Engineer: A glutamine on one of the target's strands forms a hydrogen bond with the binder's backbone, flanked by hydrophobic and charged side chains. The target is an ester cyclase from Actinomycetota, or possibly one domain of it, and the binder is a 63-residue miniprotein.

Target: MNSVSERNKHKVRLFVEAVWNQGQLELVDELVAADYIGRVGCAHPGIRGPRGVRQFVASRRRTHPGLYIRIEDQIAEEDRVVTRWQATTSESAGRPPGAPPGAVRCCEGISIVRLIAGKQVDSHTQYSDLTSASAGRSPRSYPGTAGRVRGAQPLATHSPEE

Starting binder: SEKIIKVFIYKIKTEDGDLYVVVREVIEEDGGKLRVRTFIFEPEDEKEAERIYRLLEKLLLRQ

Co-folded model of the target and the binder:
């Protein structure tokens, strides 16, 4: 017997493995709601509906050969799944010392997805670009933390991990 | 391999009313070098900000 939380985690994992990693774009209509809105970084407008998702995934896979997303951790609570992930891609220019041939880690991120009846209805994805894997593109900085928020001392907790 | 040694999670509301939930992670790489990794979420209202904050807390501050 799988809980709703466990089924939701499975649905998100299926989306990552089948759609992102294997390019099975035909599955997007089964996994993403018609009125879906996804936000990646600070981009506006967001990614809308299954068509927007297919276009976004196809574009990223086209510009990043060998793109592979590994899920590093997940939790689910109520109708939301939070996924910590790392993406790697094949890189034609400089790779980190010691990296295996053909794979270069290009970013890592956290995605928060809400699901209704097993389909994604919205998401928030933030990521950190660790490489020049996007060489040949102007790196658009998302609005800097200092430029959009007050310094490093908000009202939120400063509690370090113990 | 890398190890996360500190995590900070902030809720921020600007004077213009914009809301953010910010995660900062201090990571120790092989060899002891430190780097900082930052994620900034933009919830639409304070309920969503609180929900996102608590989810990130549960994911990232386990133990």
């Amino acid at each position: 017997m799988n809980s709703v939380s466990e089924r939701n985690k499975h649905k998100v994992r299926l989306f990552v493995e089948a759609v992102w990693n294997q390019g099975q774009l035909e599955l997007v209509d089964e996994l993403v709601a018609a009125d879906y809105i996804g936000r990646v970084g600070c981009a506006h407008p967001g990614i809308r509906g299954p068509r927007g998702v297919r276009q976004f995934v196809a574009s990223r896979r086209r510009t990043h050969p060998g793109l592979y997303i590994r899920i590093e951790d997940q939790i689910a609570e109520e109708d939301r799944v939070v996924t910590r992930w790392q993406a790697t891609t094949s890189e034609s220019a400089g790779r980190p010392p010691g990296a295996p041939p053909g794979a270069v880690r290009c970013c890592e991120g956290i995605s928060i997805v809400r699901l209704i009846a097993g389909k994604q209805v919205d998401s928030h994805t933030q990521y950190s670009d660790l490489t020049s894997a996007s060489a040949g593109r102007s790196p658009r900085s998302y609005p800097g933390t200092a430029g959009r928020v007050r310094g490093a001392q908000p009202l939120a907790t400063h509690s370090p991990e113990e | 391999s890398e190890k996360i040694i500190k995590v900070f999670i902030y809720k921020i509301k600007t004077e213009d009313g914009d809301l953010y939930v910010v995660v900062r992670e201090v990571i120790e790489e092989d060899g002891g070098k430190l780097r900082v990794r930052t994620f900034i979420f933009e919830p639409e209202d304070e309920k969503e900000a609180e929900r996102i904050y608590r989810l990130l807390e549960k994911l990232l501050l386990r133990q």

Analyst: That glutamine is the target's Gln126, and it meets the binder's third strand. The binder's helix lies alongside, reaching the target's Ile75, Arg80 and Val82. All structures and binding effects here are computed estimates, untested by experiment.

Engineer: After R51V, does the binder attach better?

Analyst: Yes, it is predicted to attach better. Arg51, on the binder's helix, sits against the target's Arg80, putting two positive charges together. Valine keeps the contact without the charge, which probably relieves repulsion. The binder also shifts, bringing its Leu55 onto the target's Ile75. This becomes the working design.

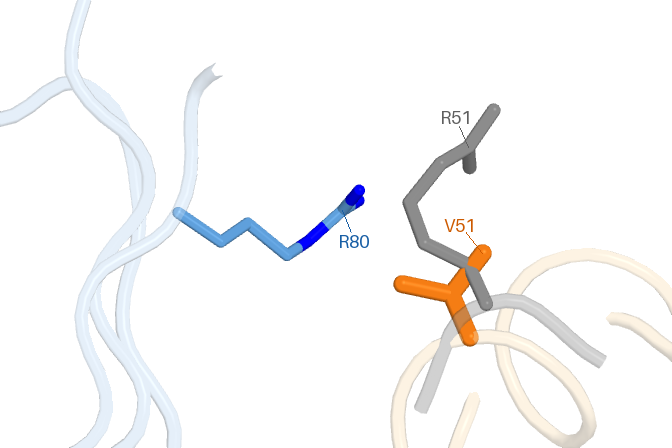
R51V beside the target's Arg80, with the old side chain gray, the new one orange and target residues blue. In every panel, a dashed line is a polar contact in that particular model; the description keeps to bonds found in a majority of the models.

Engineer: Does the R37H variant bind more or less avidly than the working design?

Analyst: About equally avidly, by prediction. Arg37, on the binder's third strand, forms a salt bridge with the target's Glu108 but lies near its positive Arg84. Histidine gives up both, hydrogen bonding to the target's Ser128 and touching Leu130. The gains and losses may cancel, and arginine stays.

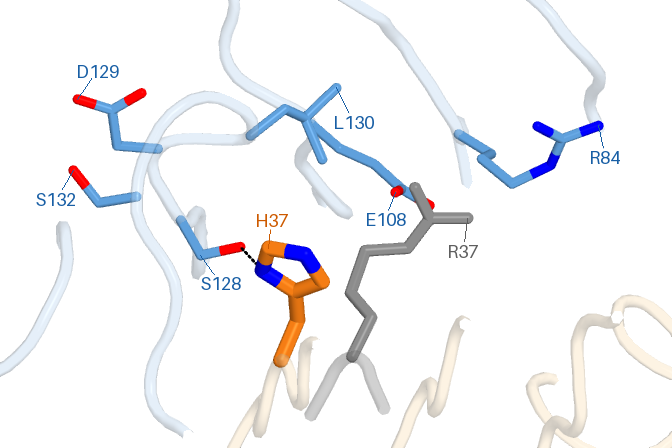
R37H with the target's Arg84, Glu108, Ser128 and Leu130.

Engineer: True or false: F39W+E42F would outperform the working design.

Analyst: False, the two are expected to tie. The binder's Phe39 lies over the target's Glu108 to Ile110, Gln126 and Tyr127; tryptophan covers the same surface and adds Ser128. Binder position 42, in a loop, only grazes the target with either side chain. The larger ring seems to fit, but the pair isn't kept.

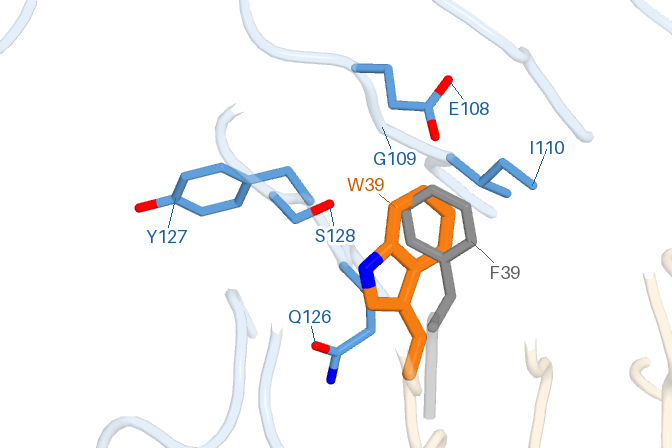
F39W with the target's Glu108, Ile110, Gln126, Tyr127 and Ser128.

Engineer: Would you expect F41V to loosen the binder's hold?

Analyst: Yes, the predicted hold loosens sharply. Phe41, on the binder's third strand, spans the target's Ile110, Ile112, His124 and Gln126. Valine reaches only Ile112 and His124. It is hydrophobic too, but apparently too small to cover this patch, so phenylalanine stays.

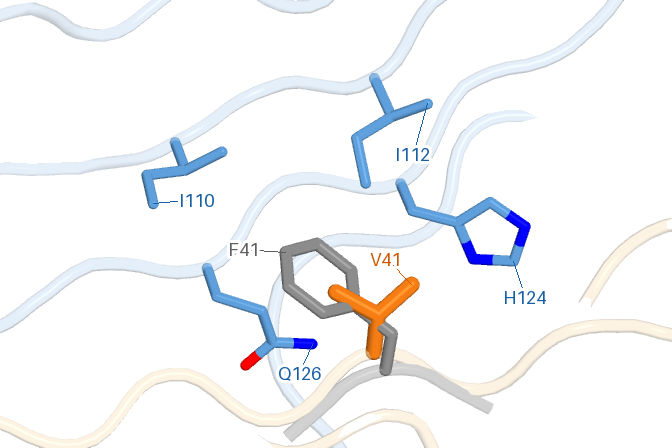
F41V with the target's Ile110, Ile112, His124 and Gln126.

Engineer: Is binding lost with F8L?

Analyst: No, computed binding is preserved. Phe8, on the binder's first strand, just brushes the target's Ser159, and leucine makes no lasting contact. There seems little to lose, and the working design stands.

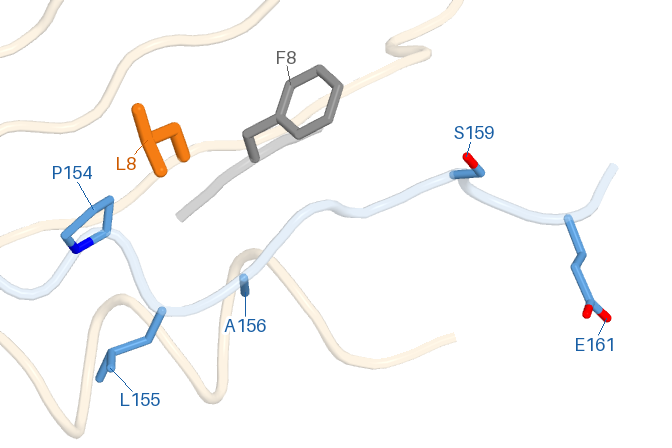
F8L near the target's Pro154, Leu155 and Ser159.

Engineer: Does F41I+E48R affect binding?

Analyst: It seems to: predicted binding weakens greatly. The variant has no reliable placement on the target, so its contacts can't be read. It removes the binder's Phe41 ring and Glu48, a helix residue that hydrogen bonds to the target's His124. Losing the ring fits the valine result, but an arginine near the target's Arg80 could also hurt. Neither substitution is kept.

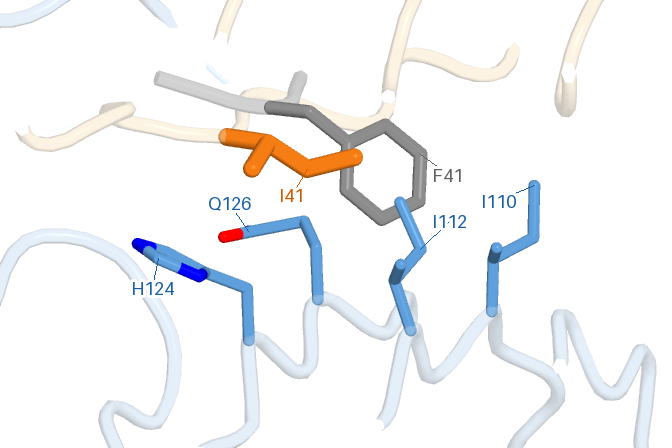
F41I with the target's Ile110, Ile112, His124 and Gln126.

Engineer: Does the binder attach better after K11N?

Analyst: No, it is modeled to attach about as before. Lys11, on the binder's first strand, rests against the target's Leu155, and the shorter asparagine loses that contact. It appears dispensable, though lysine stays.

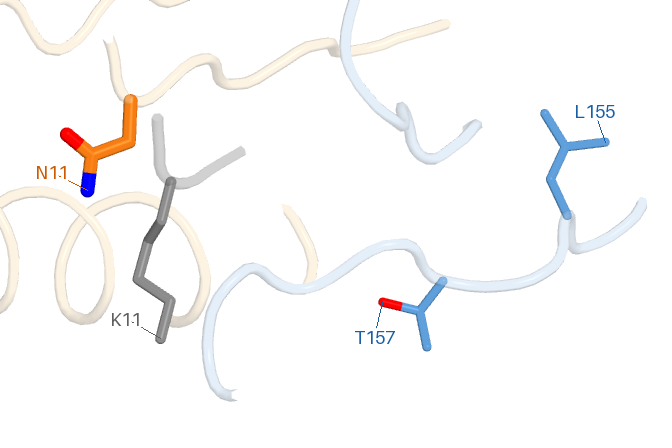
K11N near the target's Leu155 and Thr157.

Engineer: Is R62I more or less avid than the working design?

Analyst: More avid, in the prediction. Arg62, just past the binder's helix, forms a salt bridge with the target's Asp73. Isoleucine instead packs against Asp73 and Ile75. An exposed salt bridge often contributes little, so covering hydrophobic surface may be worth more, although contacts elsewhere also rearrange. The working design now carries R51V+R62I.

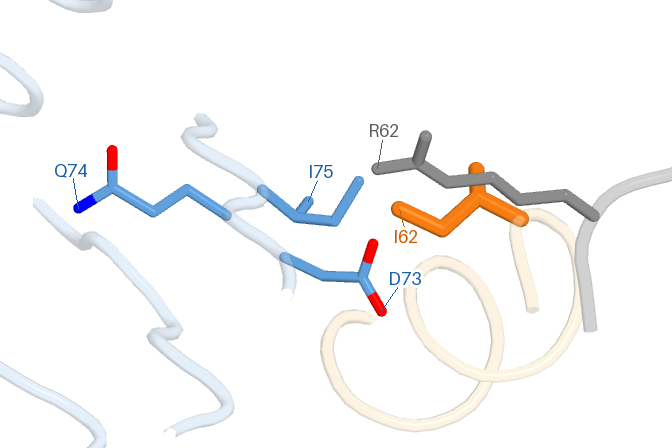
R62I with the target's Asp73, Gln74 and Ile75.

Engineer: True or false: Y20S+V51F would outperform that design.

Analyst: False, it is predicted to underperform. Serine loses the contact that Tyr20, on the binder's second strand, makes with the target's Leu155. Meanwhile, phenylalanine at binder position 51 extends from the target's Arg80 to Glu77 and Glu78. One substitution removes contact and the other adds it, and this variant alone can't assign the blame. It is set aside.

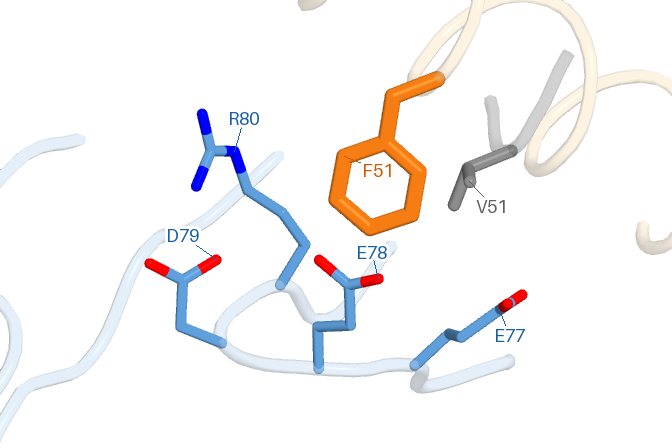
V51F with the target's Glu77, Glu78, Asp79 and Arg80.

Engineer: Would R24G+E57Q loosen the hold?

Analyst: Yes, a large loosening is expected. Arg24, on the binder's second strand, pairs with the target's Glu108 and touches Ile110, despite lying near Arg84. Glycine loses all of this and may destabilize the strand. On the binder's helix, Glu57 contacts the target's His158, whereas glutamine only skims Ala152. Either change could matter, and both are dropped.

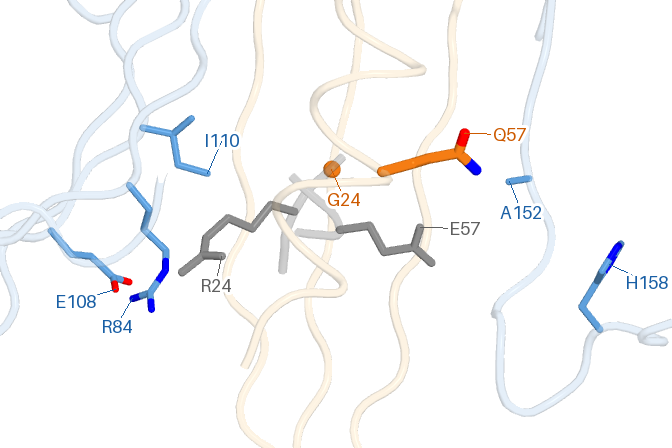
R24G+E57Q with the target's Arg84, Glu108, Ile110, Ala152 and His158.

Engineer: Is binding lost with F39Y?

Analyst: No, it's preserved in the model. Tyrosine keeps the binder's ring against the target's Gln126, Tyr127 and Ser128 and adds a hydrogen bond to Glu108. That bond may merely replace one with water. Phenylalanine stays.

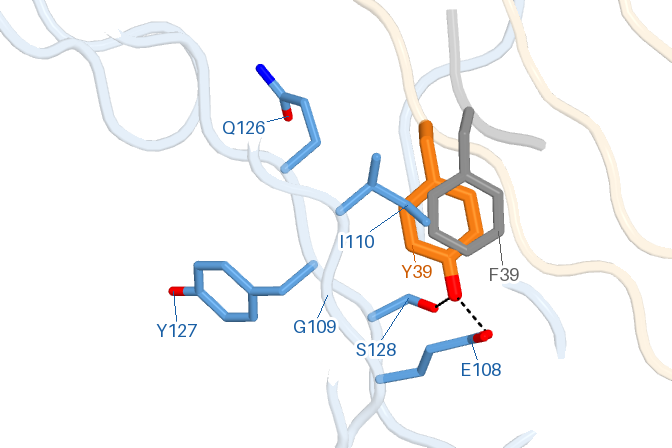
F39Y with the target's Glu108, Gln126, Tyr127 and Ser128.

Engineer: Does I40P affect binding?

Analyst: It doesn't appear to, by prediction. The binder's Ile40 makes the backbone hydrogen bond to the target's Gln126. Proline has no amide hydrogen but can still accept a bond through its carbonyl. The bond persists and the ring adds packing on Gln126, while the binder's Ile9 loses the target's Leu155 and Ala156. The working design is unchanged.

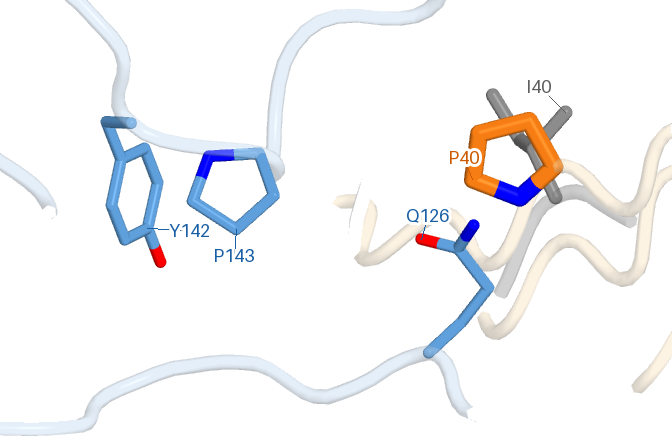
I40P with the target's Gln126, Tyr142 and Pro143.

Engineer: After T38V, does the binder attach better?

Analyst: No, it is predicted to attach far less well. Thr38, on the binder's third strand, has no consistent target contact, and valine hardly reaches the target's Ser128. The binder shifts, but the local contacts don't explain so large a drop. Threonine stays.

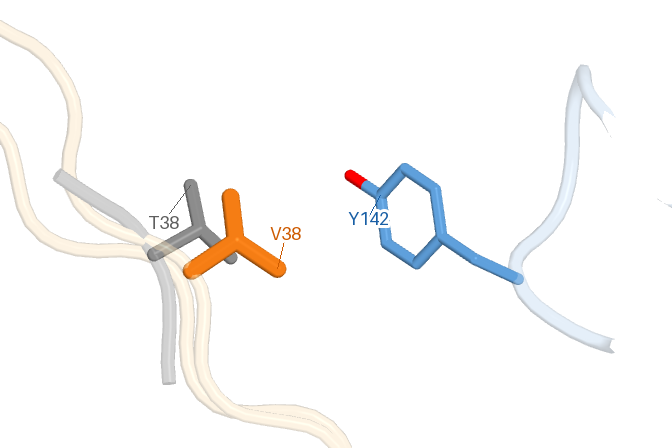
T38V near the target's Tyr142.

Engineer: Does I40P+V51F bind more or less avidly?

Analyst: More avidly, as computed. The binder's Pro40 keeps the backbone bond and packs against the target's Gln126, while its Phe51 spreads over the target's Glu77, Glu78 and Arg80. The binder's Val23 also gains the target's Ile110. Proline alone is neutral, which suggests that phenylalanine helps, perhaps only alongside proline. It also casts suspicion on Y20S in the earlier pair. The working design takes both substitutions.

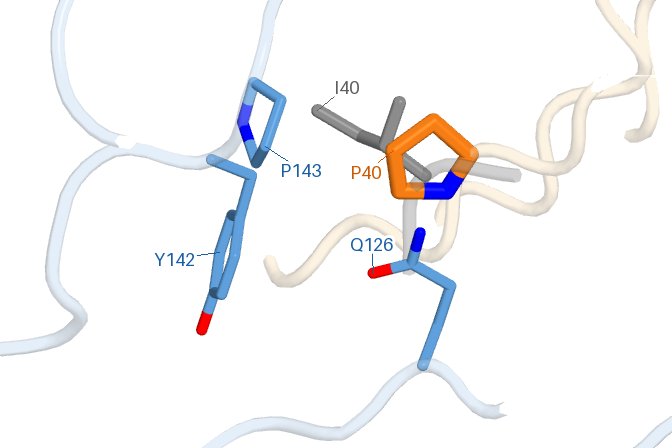
I40P with the target's Gln126, Tyr142 and Pro143.

Engineer: True or false: E25P would outperform this working design.

Analyst: False, it is expected to underperform by a wide margin, and the model finds no dependable binding position. Glu25, on the binder's second strand, forms a salt bridge with the target's Arg84. Other variants lose that bridge without penalty, so proline disrupting the strand is the likelier cause. Glutamate stays.

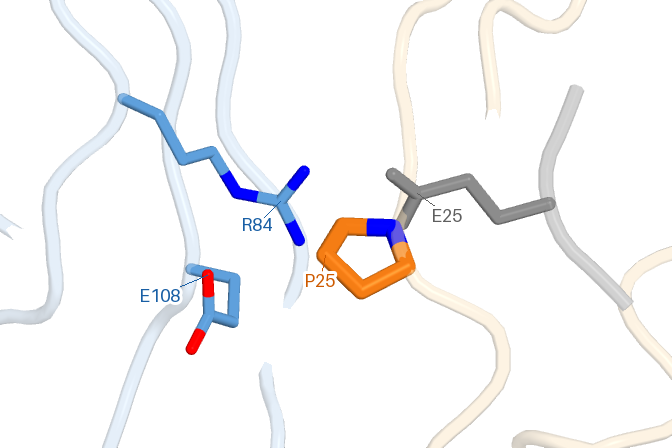
E25P laid onto the earlier design's pose, with the target's Arg84 and Glu108.

Engineer: Would you expect R35S to loosen the hold?

Analyst: No, the predicted hold is about the same. In this design Arg35, on the binder's third strand, only brushes the target's Asp129 and Leu130, so serine's lack of contact probably costs little. It isn't adopted.

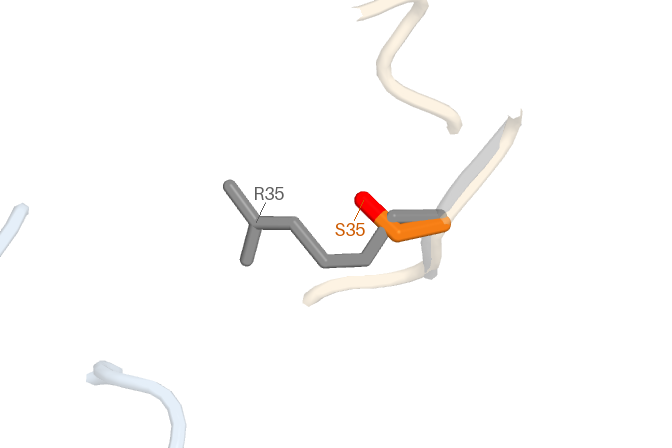
R35S, with the old binder laid onto the new pose and no target residue close enough to draw.

Engineer: Is binding lost with R35S+T38V?

Analyst: No, modeled binding is preserved. The binder's Ser35 grazes the target's Ala133, and its Val38 rests on the target's Tyr142, as Thr38 now does. Valine's similar shape may let it stand in for threonine here. The working design stands.

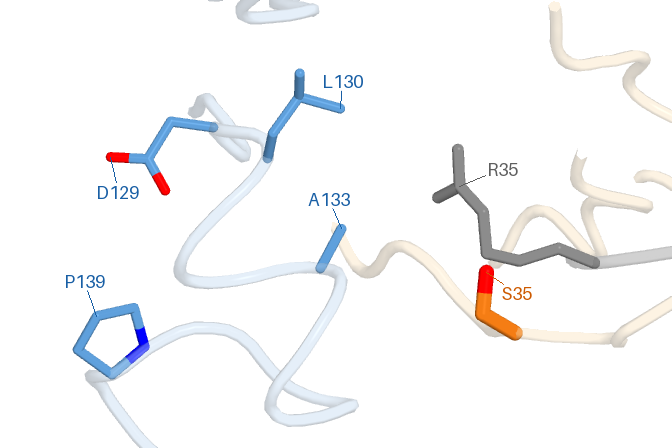
R35S with the target's Asp129, Leu130, Ala133 and Pro139.

Engineer: Does T38V by itself affect this design's binding?

Analyst: It doesn't appear to in the prediction, even though valine loses the contact with the target's Tyr142. So R35S isn't needed to make it tolerable. The earlier large drop seems to depend on the surrounding design, for reasons the contacts don't reveal. Threonine stays.

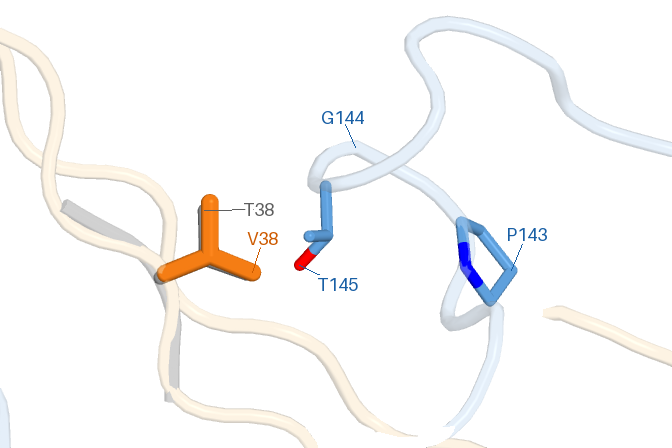
T38V, with the old binder laid onto the new pose, near the target's Pro143, Gly144 and Thr145.

Engineer: Does the binder attach better after Y10N?

Analyst: No, about as before, by prediction. Tyr10, on the binder's first strand, no longer has a stable target contact in the working design, and asparagine only skims the target's Tyr142. The position seems peripheral, and the substitution isn't kept.

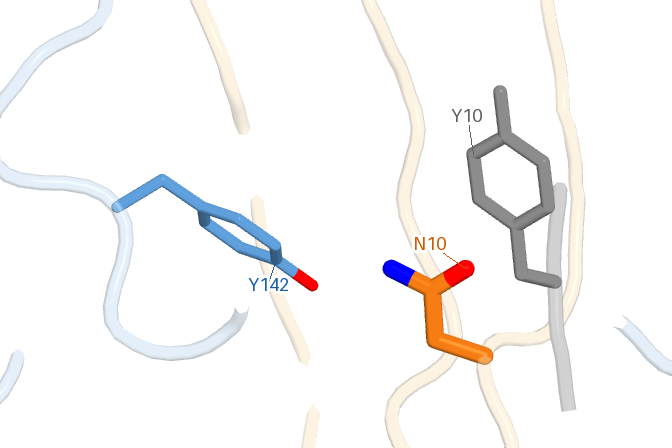
Y10N, with the old binder laid onto the new pose, near the target's Tyr142.

Engineer: Which design comes out best overall?

Analyst: The one carrying I40P+R51F+R62I relative to the start. It is predicted to bind far better than the starting binder, with a confidently modeled interface.

Final binder: SEKIIKVFIYKIKTEDGDLYVVVREVIEEDGGKLRVRTFPFEPEDEKEAEFIYRLLEKLLLIQ

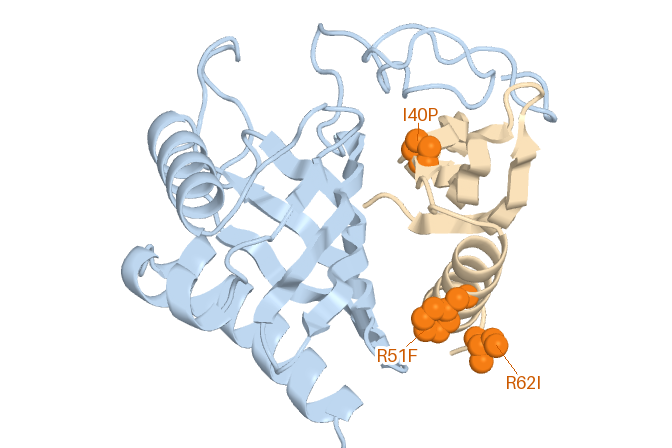
The final complex, with the target pale blue, the binder pale orange and the side chains that differ from the start as orange spheres.

Engineer: What does this target want from a binder?

Analyst: The predictions favor a strand and a helix that together cover its hydrophobic patch. On the strand, they favor phenylalanine at binder position 41, over the target's Ile110, Ile112, His124 and Gln126. Binder position 39 accepts phenylalanine, tyrosine or apparently tryptophan, and position 40 supplies the backbone bond to the target's Gln126 as either isoleucine or proline.

On the helix, the binder's Ile52, Leu55 and Leu59 cover the target's Ile112, Val82 and Ile75, while its Arg54 and Lys58 pair with the target's Glu77. Binder position 51 favors an uncharged, hydrophobic side chain facing the target's Arg80. Isoleucine is preferred to arginine at binder position 62, although it isn't among the final model's steady contacts.

The predictions argue against shrinking the binder's Phe41, putting positive charge at position 51 or placing proline at position 25. They also warrant caution with glycine at position 24, seen only in a pair, and valine at 38, whose effect depends on the rest of the binder. The substitutions tried at binder positions 8, 10, 11, 35 and 37 make little predicted difference.